User: The target is a carrier domain-containing protein from Flavobacteriaceae.

Target sequence: MEITEKNLKEILKKSYHGDLDEIEMTSELSQIVDSLDMLDFYMHLEETYEIQIPDEDVDKLKTFQDVKQYIEEKLN

Starting antibody Fv, numbered sequentially along each chain: VH: EVQLQQSGAELVRPGALVKLSCKASGFTLTSDNLHWVKQRPEQGLELIGWIRPSLGRIIYDPKFQDKASITADTSSNTAYLQLSSLTSEDTAVYYCARLDKHGIYYWGQGTTLTVSS VL: DIKMTQSPSSMSASLGESVTITCKASRDSFMGLSWYQQKPWKSPKTLIYYFDNLADGVPSRFSGSGSGQDYSLTISSLESDDTATYYCLQWGYMTLTFGSGTKLELK

The two are predicted to dock like this:
Amino acid sequence: MEITEKNLKEILKKSYHGDLDEIEMTSELSQIVDSLDMLDFYMHLEETYEIQIPDEDVDKLKTFQDVKQYIEEKLN
Amino acid sequence: EVQLQQSGAELVRPGALVKLSCKASGFTLTSDNLHWVKQRPEQGLELIGWIRPSLGRIIYDPKFQDKASITADTSSNTAYLQLSSLTSEDTAVYYCARLDKHGIYYWGQGTTLTVSS
Amino acid sequence: DIKMTQSPSSMSASLGESVTITCKASRDSFMGLSWYQQKPWKSPKTLIYYFDNLADGVPSRFSGSGSGQDYSLTISSLESDDTATYYCLQWGYMTLTFGSGTKLELK
């Protein structure tokens, strides 16, 4: 299963209605996406990849690159 | 307009079971988190847990894991809090509250539960 | 889990004064922080949401500020109706933590 910028944007789009083109793999998501949309994003990540993300790990997920790396480690 | 209407006050005996309700209007319960909060007399607010019905996800604070059961009925737009093995420590006001883009902004009016021997 | 240390636990102040209530978080990363006013026999009323935004119908003499681990609610030009208990609340992905409350009494 490939974890790409496009896949992560499709998941974020389920709750975020802003301009996805301004988001890059290294963009600081908290500067662009409000906290409620980020909550929904984390829940959609858990559903999509069938993983659990505890609060202490959520605080480390600041960019799409962080998210990709985290999920790849969880799926290994 | 967003409203959370809670069920009426309860007077129950120790050891009993009670089911409290919280009916939502002005939004659909399926896609939002609904939180339950306990406040004992002259005490602060403490989280019991929350439910997100669209994902079937329920989270409990560890202190309430064996005390509380949270459910929702999406057809009636109503969430429920069931409390079991009641003791005097369960005498409290119970609030439901919605998490939305403003955080916990909307609160129900509260349900008073009195556990009396 | 994050812990919220709210202070003071109680205070008295005079009409027209300003007071500041503080909440300190045990870590500097969480998703949102709110402030509530609660009067006896009433549900909490939202004053400040999302760190520093005024809730609808709340006077501008209420203000939220802070960053990192340190957050404050300031109430200026105190009125007798401000007698209440005030709570902070932080929320994260799965956690929701209230401060212990500050009872404010007007003389």

Advisor: Every structure and binding effect described here is predicted by computation rather than measured.

User: What does histidine in place of light Tyr93 do?

Advisor: The change is computed to be unfavorable. The tyrosine lies against target Leu39, Tyr42, Met43, Ile53 and Val58 and hydrogen-bonds to Glu46. With histidine, the complex cannot be modelled reliably, perhaps because the smaller, more polar ring covers this largely hydrophobic patch poorly.

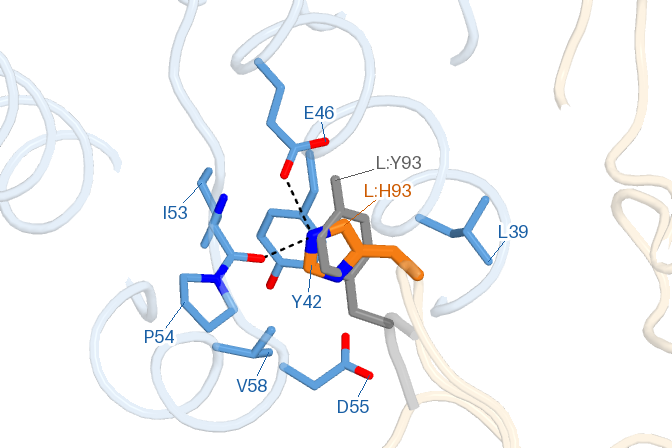
Light Tyr93 (gray) becomes histidine (orange), with target residues including Leu39, Tyr42 and Glu46 in blue. The close-ups each come from a single predicted structure, whose polar contacts are dashed; only those that persist from model to model count as bonds in the text.

User: And methionine in place of light Phe30?

Advisor: It is computed to be neutral. Neither side chain touches the target consistently here, and phenylalanine stays.

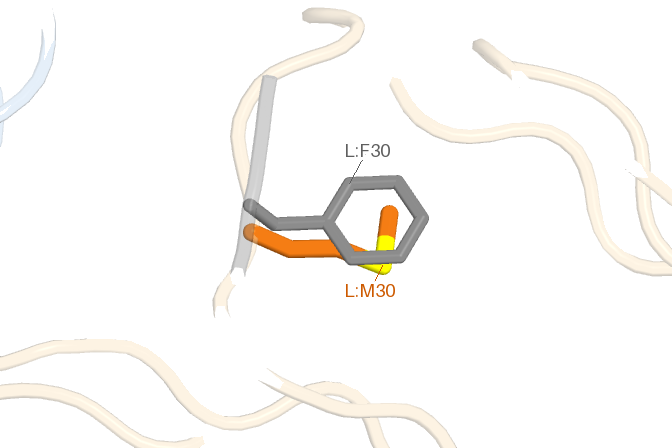
Methionine replaces light Phe30, with no target residue near enough to draw.

User: What about isoleucine in place of heavy Leu55, with histidine in place of light Arg27?

Advisor: This pair is computed to be unfavorable. Heavy position 55 trades contact with target Met43 for Glu47, while histidine only grazes target Asp59, arginine's salt-bridge partner. Light Phe30 and Tyr93 gain backbone hydrogen bonds, but light Met31 and Trp91 lose some packing. The missing salt bridge may matter, though neither change is isolated.

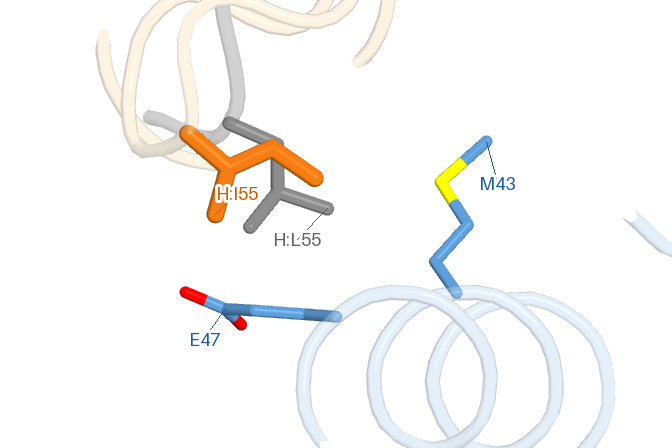
Isoleucine replaces heavy Leu55 near target Met43 and Glu47.

User: How does valine in place of heavy Leu55 fare alone?

Advisor: Predicted binding is essentially unchanged, so leucine remains. Leucine rests on target Met43, whereas the shorter valine just brushes Met43 and His44, suggesting that this contact contributes little.

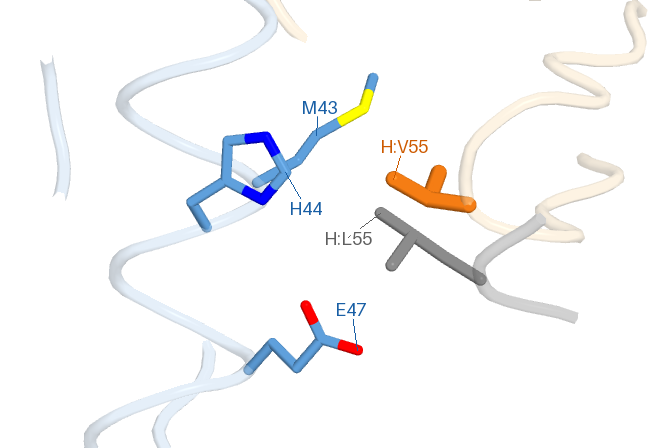
Valine replaces heavy Leu55 near target Met43, His44 and Glu47.

User: What happens with lysine in place of heavy Ser54?

Advisor: The effect is computed to be neutral. Serine has no lasting contact, and lysine forms a salt bridge with target Asp40; the contacts alone do not explain why that brings no gain. The starting antibody is still the best design so far.

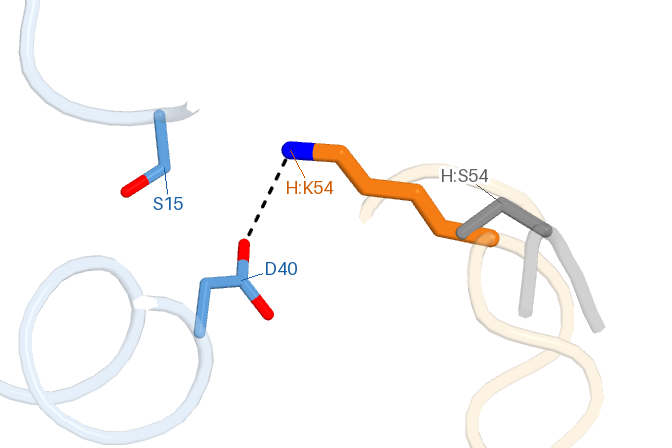
Lysine replaces heavy Ser54 near target Ser15 and Asp40, with the old binder overlaid on the new pose.

User: And tyrosine in place of heavy Arg52, plus leucine in place of light Met94?

Advisor: Together they are computed to be favorable, giving the best design so far. Tyrosine exchanges the salt bridge to target Asp40 for a hydrogen bond and still lies against Met43. Leucine keeps the backbone hydrogen bond to target Asp55 without methionine's packing there.

Elsewhere, heavy Trp50 reaches target Leu39 and light Phe30 settles against target Val58 and Asp59, while light Met31 leaves target Tyr42. Broader aromatic packing may explain the gain, but neither change can take sole credit.

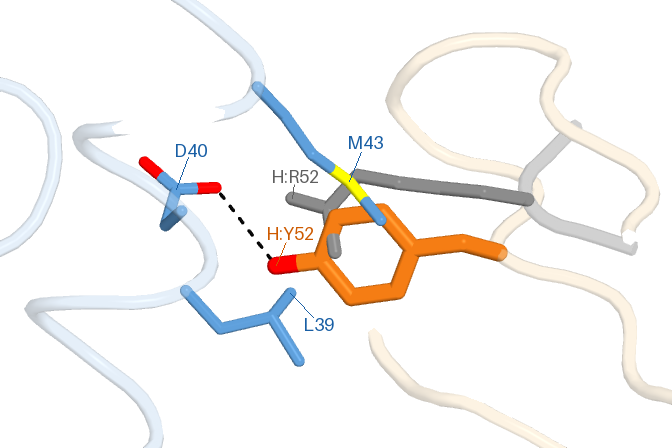
Tyrosine replaces heavy Arg52 near target Leu39, Asp40 and Met43.

User: Building on that, what does glutamine in place of light Trp91 do?

Advisor: It is computed to make no real difference and is not kept. Tryptophan covers target Ser35, Leu36 and Leu39, while glutamine scarcely reaches Ser35, so that packing appears dispensable in this variant.

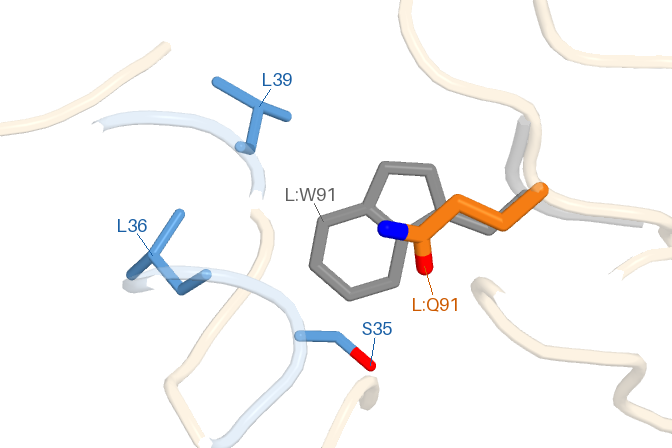
Glutamine replaces light Trp91 near target Ser35, Leu36 and Leu39.

User: And phenylalanine in place of light Trp91?

Advisor: That step is computed to be unfavorable. Phenylalanine holds none of tryptophan's contacts. Light Met31 gains packing against target Leu36 but loses its backbone hydrogen bond to Ser35, and light Arg27 and Phe30 lose contact with target Glu56 and Asp59, respectively. Since glutamine is tolerated, these surrounding losses are a likelier cause than smaller size alone.

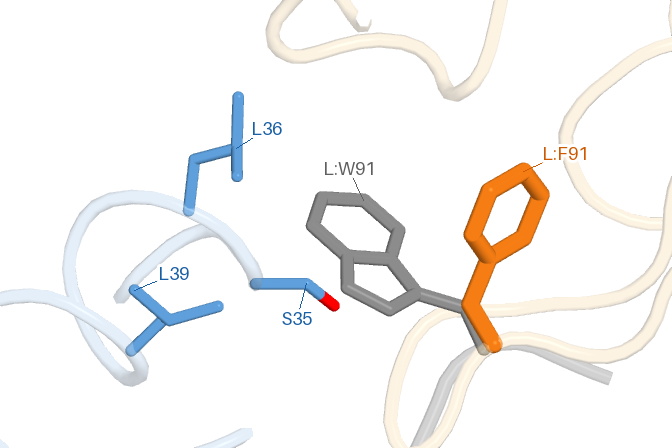
Phenylalanine replaces light Trp91 near target Ser35, Leu36 and Leu39.

User: What about arginine in place of light Phe30?

Advisor: Arginine is computed to be unfavorable. In the best design so far, phenylalanine sits against target Ser30, Tyr42, Val58 and Asp59. Arginine instead hydrogen-bonds to the target's Asp59 backbone and lies along Lys62. Although light Met31 and Tyr50 gain packing, exchanging a now engaged ring for a positive charge beside a lysine probably costs more.

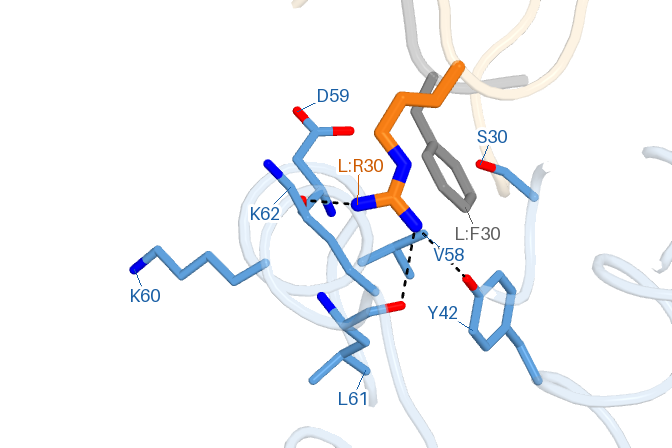
Arginine replaces light Phe30 near target Tyr42, Val58, Asp59 and Lys62.

User: How about valine in place of heavy Ile59, with aspartate in place of light Tyr50?

Advisor: The computed effect is unfavorable. Faint contacts disappear: isoleucine's with target Met43, and tyrosine's with target Ser30 and Ser35. Heavy Trp50 also comes away from target Leu39. The original residues may support their neighbors, but their contributions cannot be separated.

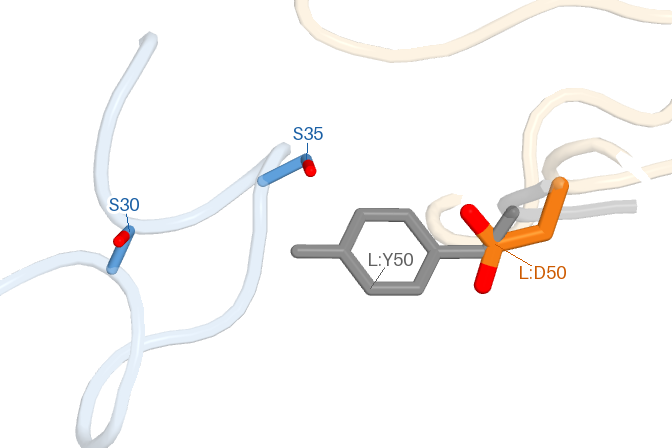
Aspartate replaces light Tyr50 near target Ser30 and Ser35.

User: What follows from phenylalanine in place of light Tyr50 and valine in place of light Tyr93?

Advisor: The combination is computed to be strongly unfavorable, and no dependable bound arrangement emerges. Light Tyr50 only skims the target, whereas light Tyr93 packs broadly and hydrogen-bonds to target Glu46, the Met43 backbone and, through its own backbone, Asp55. Valine lacks both ring and hydroxyl, making it the likelier cause, though this step does not isolate it.

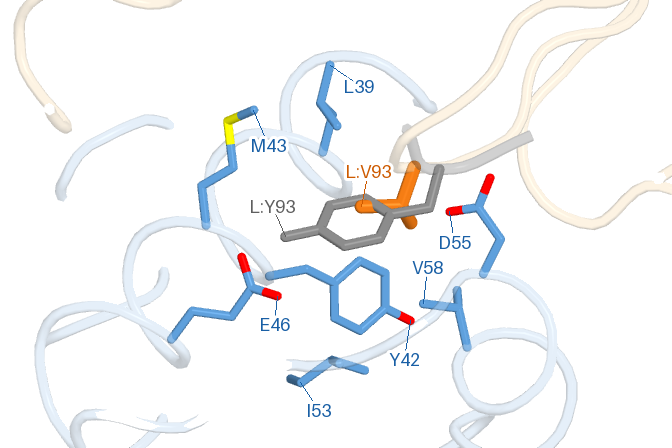
Valine replaces light Tyr93 near target Tyr42, Met43, Glu46 and Asp55.

User: And glycine in place of light Tyr93, alone?

Advisor: This too is computed to be strongly unfavorable, leaving the antibody's placement uncertain. Glycine removes the whole side chain that spans target Leu39, Tyr42, Met43 and Val58, which supports reading this tyrosine as an anchor.

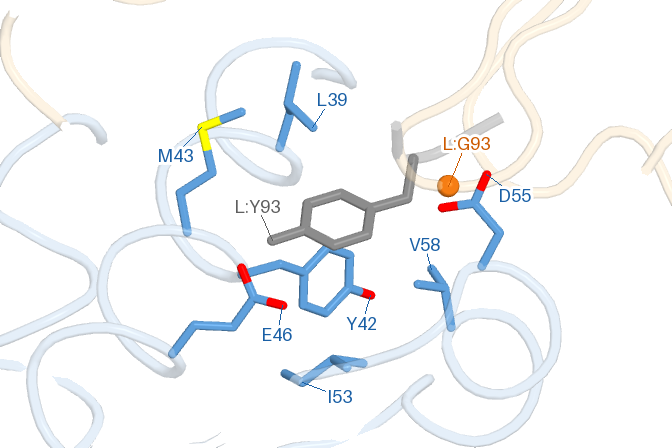
Glycine replaces light Tyr93 near target Leu39, Tyr42, Met43 and Val58.

User: What does lysine in place of heavy Ser54 do on the present design?

Advisor: Here it is computed to be favorable and joins the best design so far. Where serine makes no stable contact, lysine again forms a salt bridge with target Asp40 and now also hydrogen-bonds to the backbone of target Lys14. That extra bond may explain the different result. With heavy Arg52 replaced, lysine may also face less competition for the same negative charge.

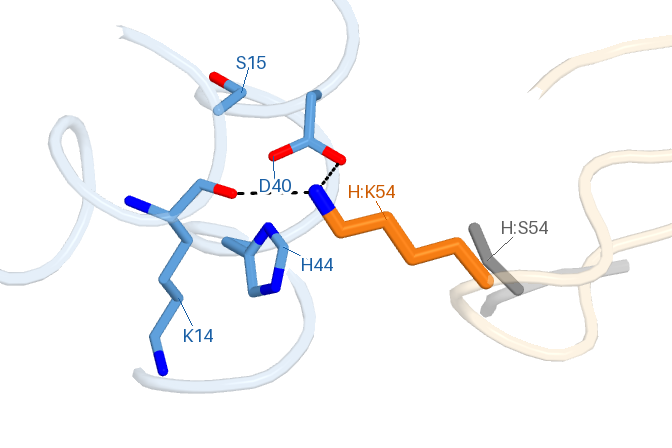
Lysine replaces heavy Ser54 near target Lys14, Ser15, Asp40 and His44.

User: With that lysine present, what about glycine in place of light Tyr93?

Advisor: Again, the computed outcome is strongly unfavorable. Tyrosine's packing and hydrogen bonds give way to glancing contacts with target Leu39, Asp55 and Val58. Light Arg27 gains bonds to target Glu56 and Asp59, and light Asp28 pairs with target Lys62, but these polar additions apparently cannot replace the ring.

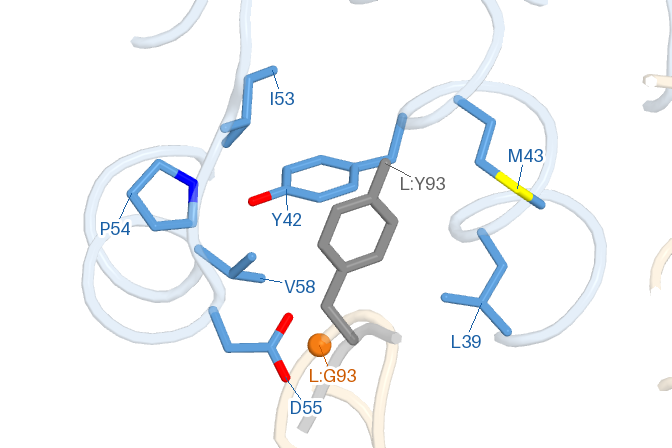
Glycine replaces light Tyr93 near target Leu39, Ile53, Asp55 and Val58.

User: And leucine in place of light Gly92?

Advisor: Leucine is computed to be favorable and is kept. Glycine hardly meets target Asp55 and Val58, whereas leucine supplies a side chain that rests on Asp55, taking over that packing from light Tyr93. Light Arg27 gains a salt bridge to target Asp59 and a hydrogen bond to the Glu56 backbone, and light Phe30 reaches target Met38. Filling this space plausibly helps seat the neighboring loop.

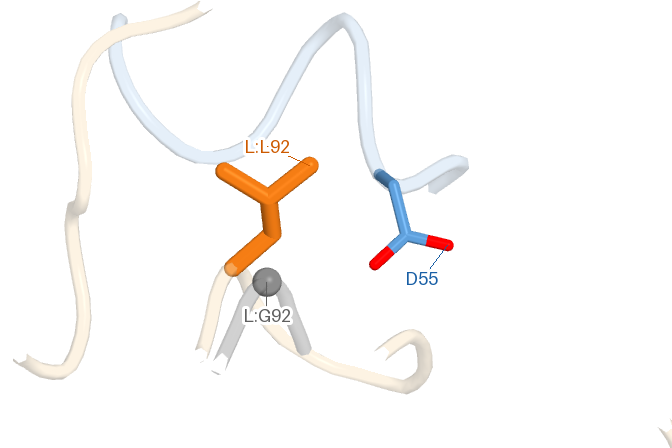
Leucine replaces light Gly92 beside target Asp55.

User: Which design is best overall?

Advisor: It is the one carrying heavy Tyr52 and Lys54 with light Leu92 and Leu94. Relative to the start, these changes together are computed to be strongly favorable, and the interface is modelled with confidence.

Final sequence: VH: EVQLQQSGAELVRPGALVKLSCKASGFTLTSDNLHWVKQRPEQGLELIGWIYPKLGRIIYDPKFQDKASITADTSSNTAYLQLSSLTSEDTAVYYCARLDKHGIYYWGQGTTLTVSS VL: DIKMTQSPSSMSASLGESVTITCKASRDSFMGLSWYQQKPWKSPKTLIYYFDNLADGVPSRFSGSGSGQDYSLTISSLESDDTATYYCLQWLYLTLTFGSGTKLELK

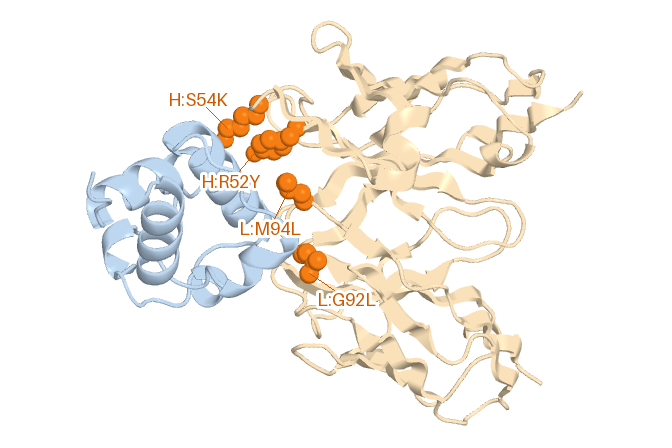
The whole final complex shows the target in pale blue, the binder in pale orange and the changed side chains as orange spheres.

User: What does this target want from a binder?

Advisor: Above all, the predictions favor tyrosine at light 93, with its ring against the target's hydrophobic patch and a hydrogen bond to Glu46. Bulky nonpolar residues extend that packing: light Phe30 and Met31, and heavy Trp50. Target Asp55 is met by packing from light Leu92 and backbone hydrogen bonds from light 93 through 95.

The favored design also gives acidic residues positive partners: heavy Lys54 for target Asp40, heavy Arg57 for target Glu46, and light Arg27 for target Asp59. The lysine's predicted benefit appears only once heavy Tyr52 and light Leu94 are present.

Heavy 55 tolerates valine and light 91 tolerates glutamine. The predictions argue against shrinking light Tyr93, placing arginine at light 30 or placing phenylalanine at light 91, and they suggest that added salt bridges do not make up for losing the central tyrosine.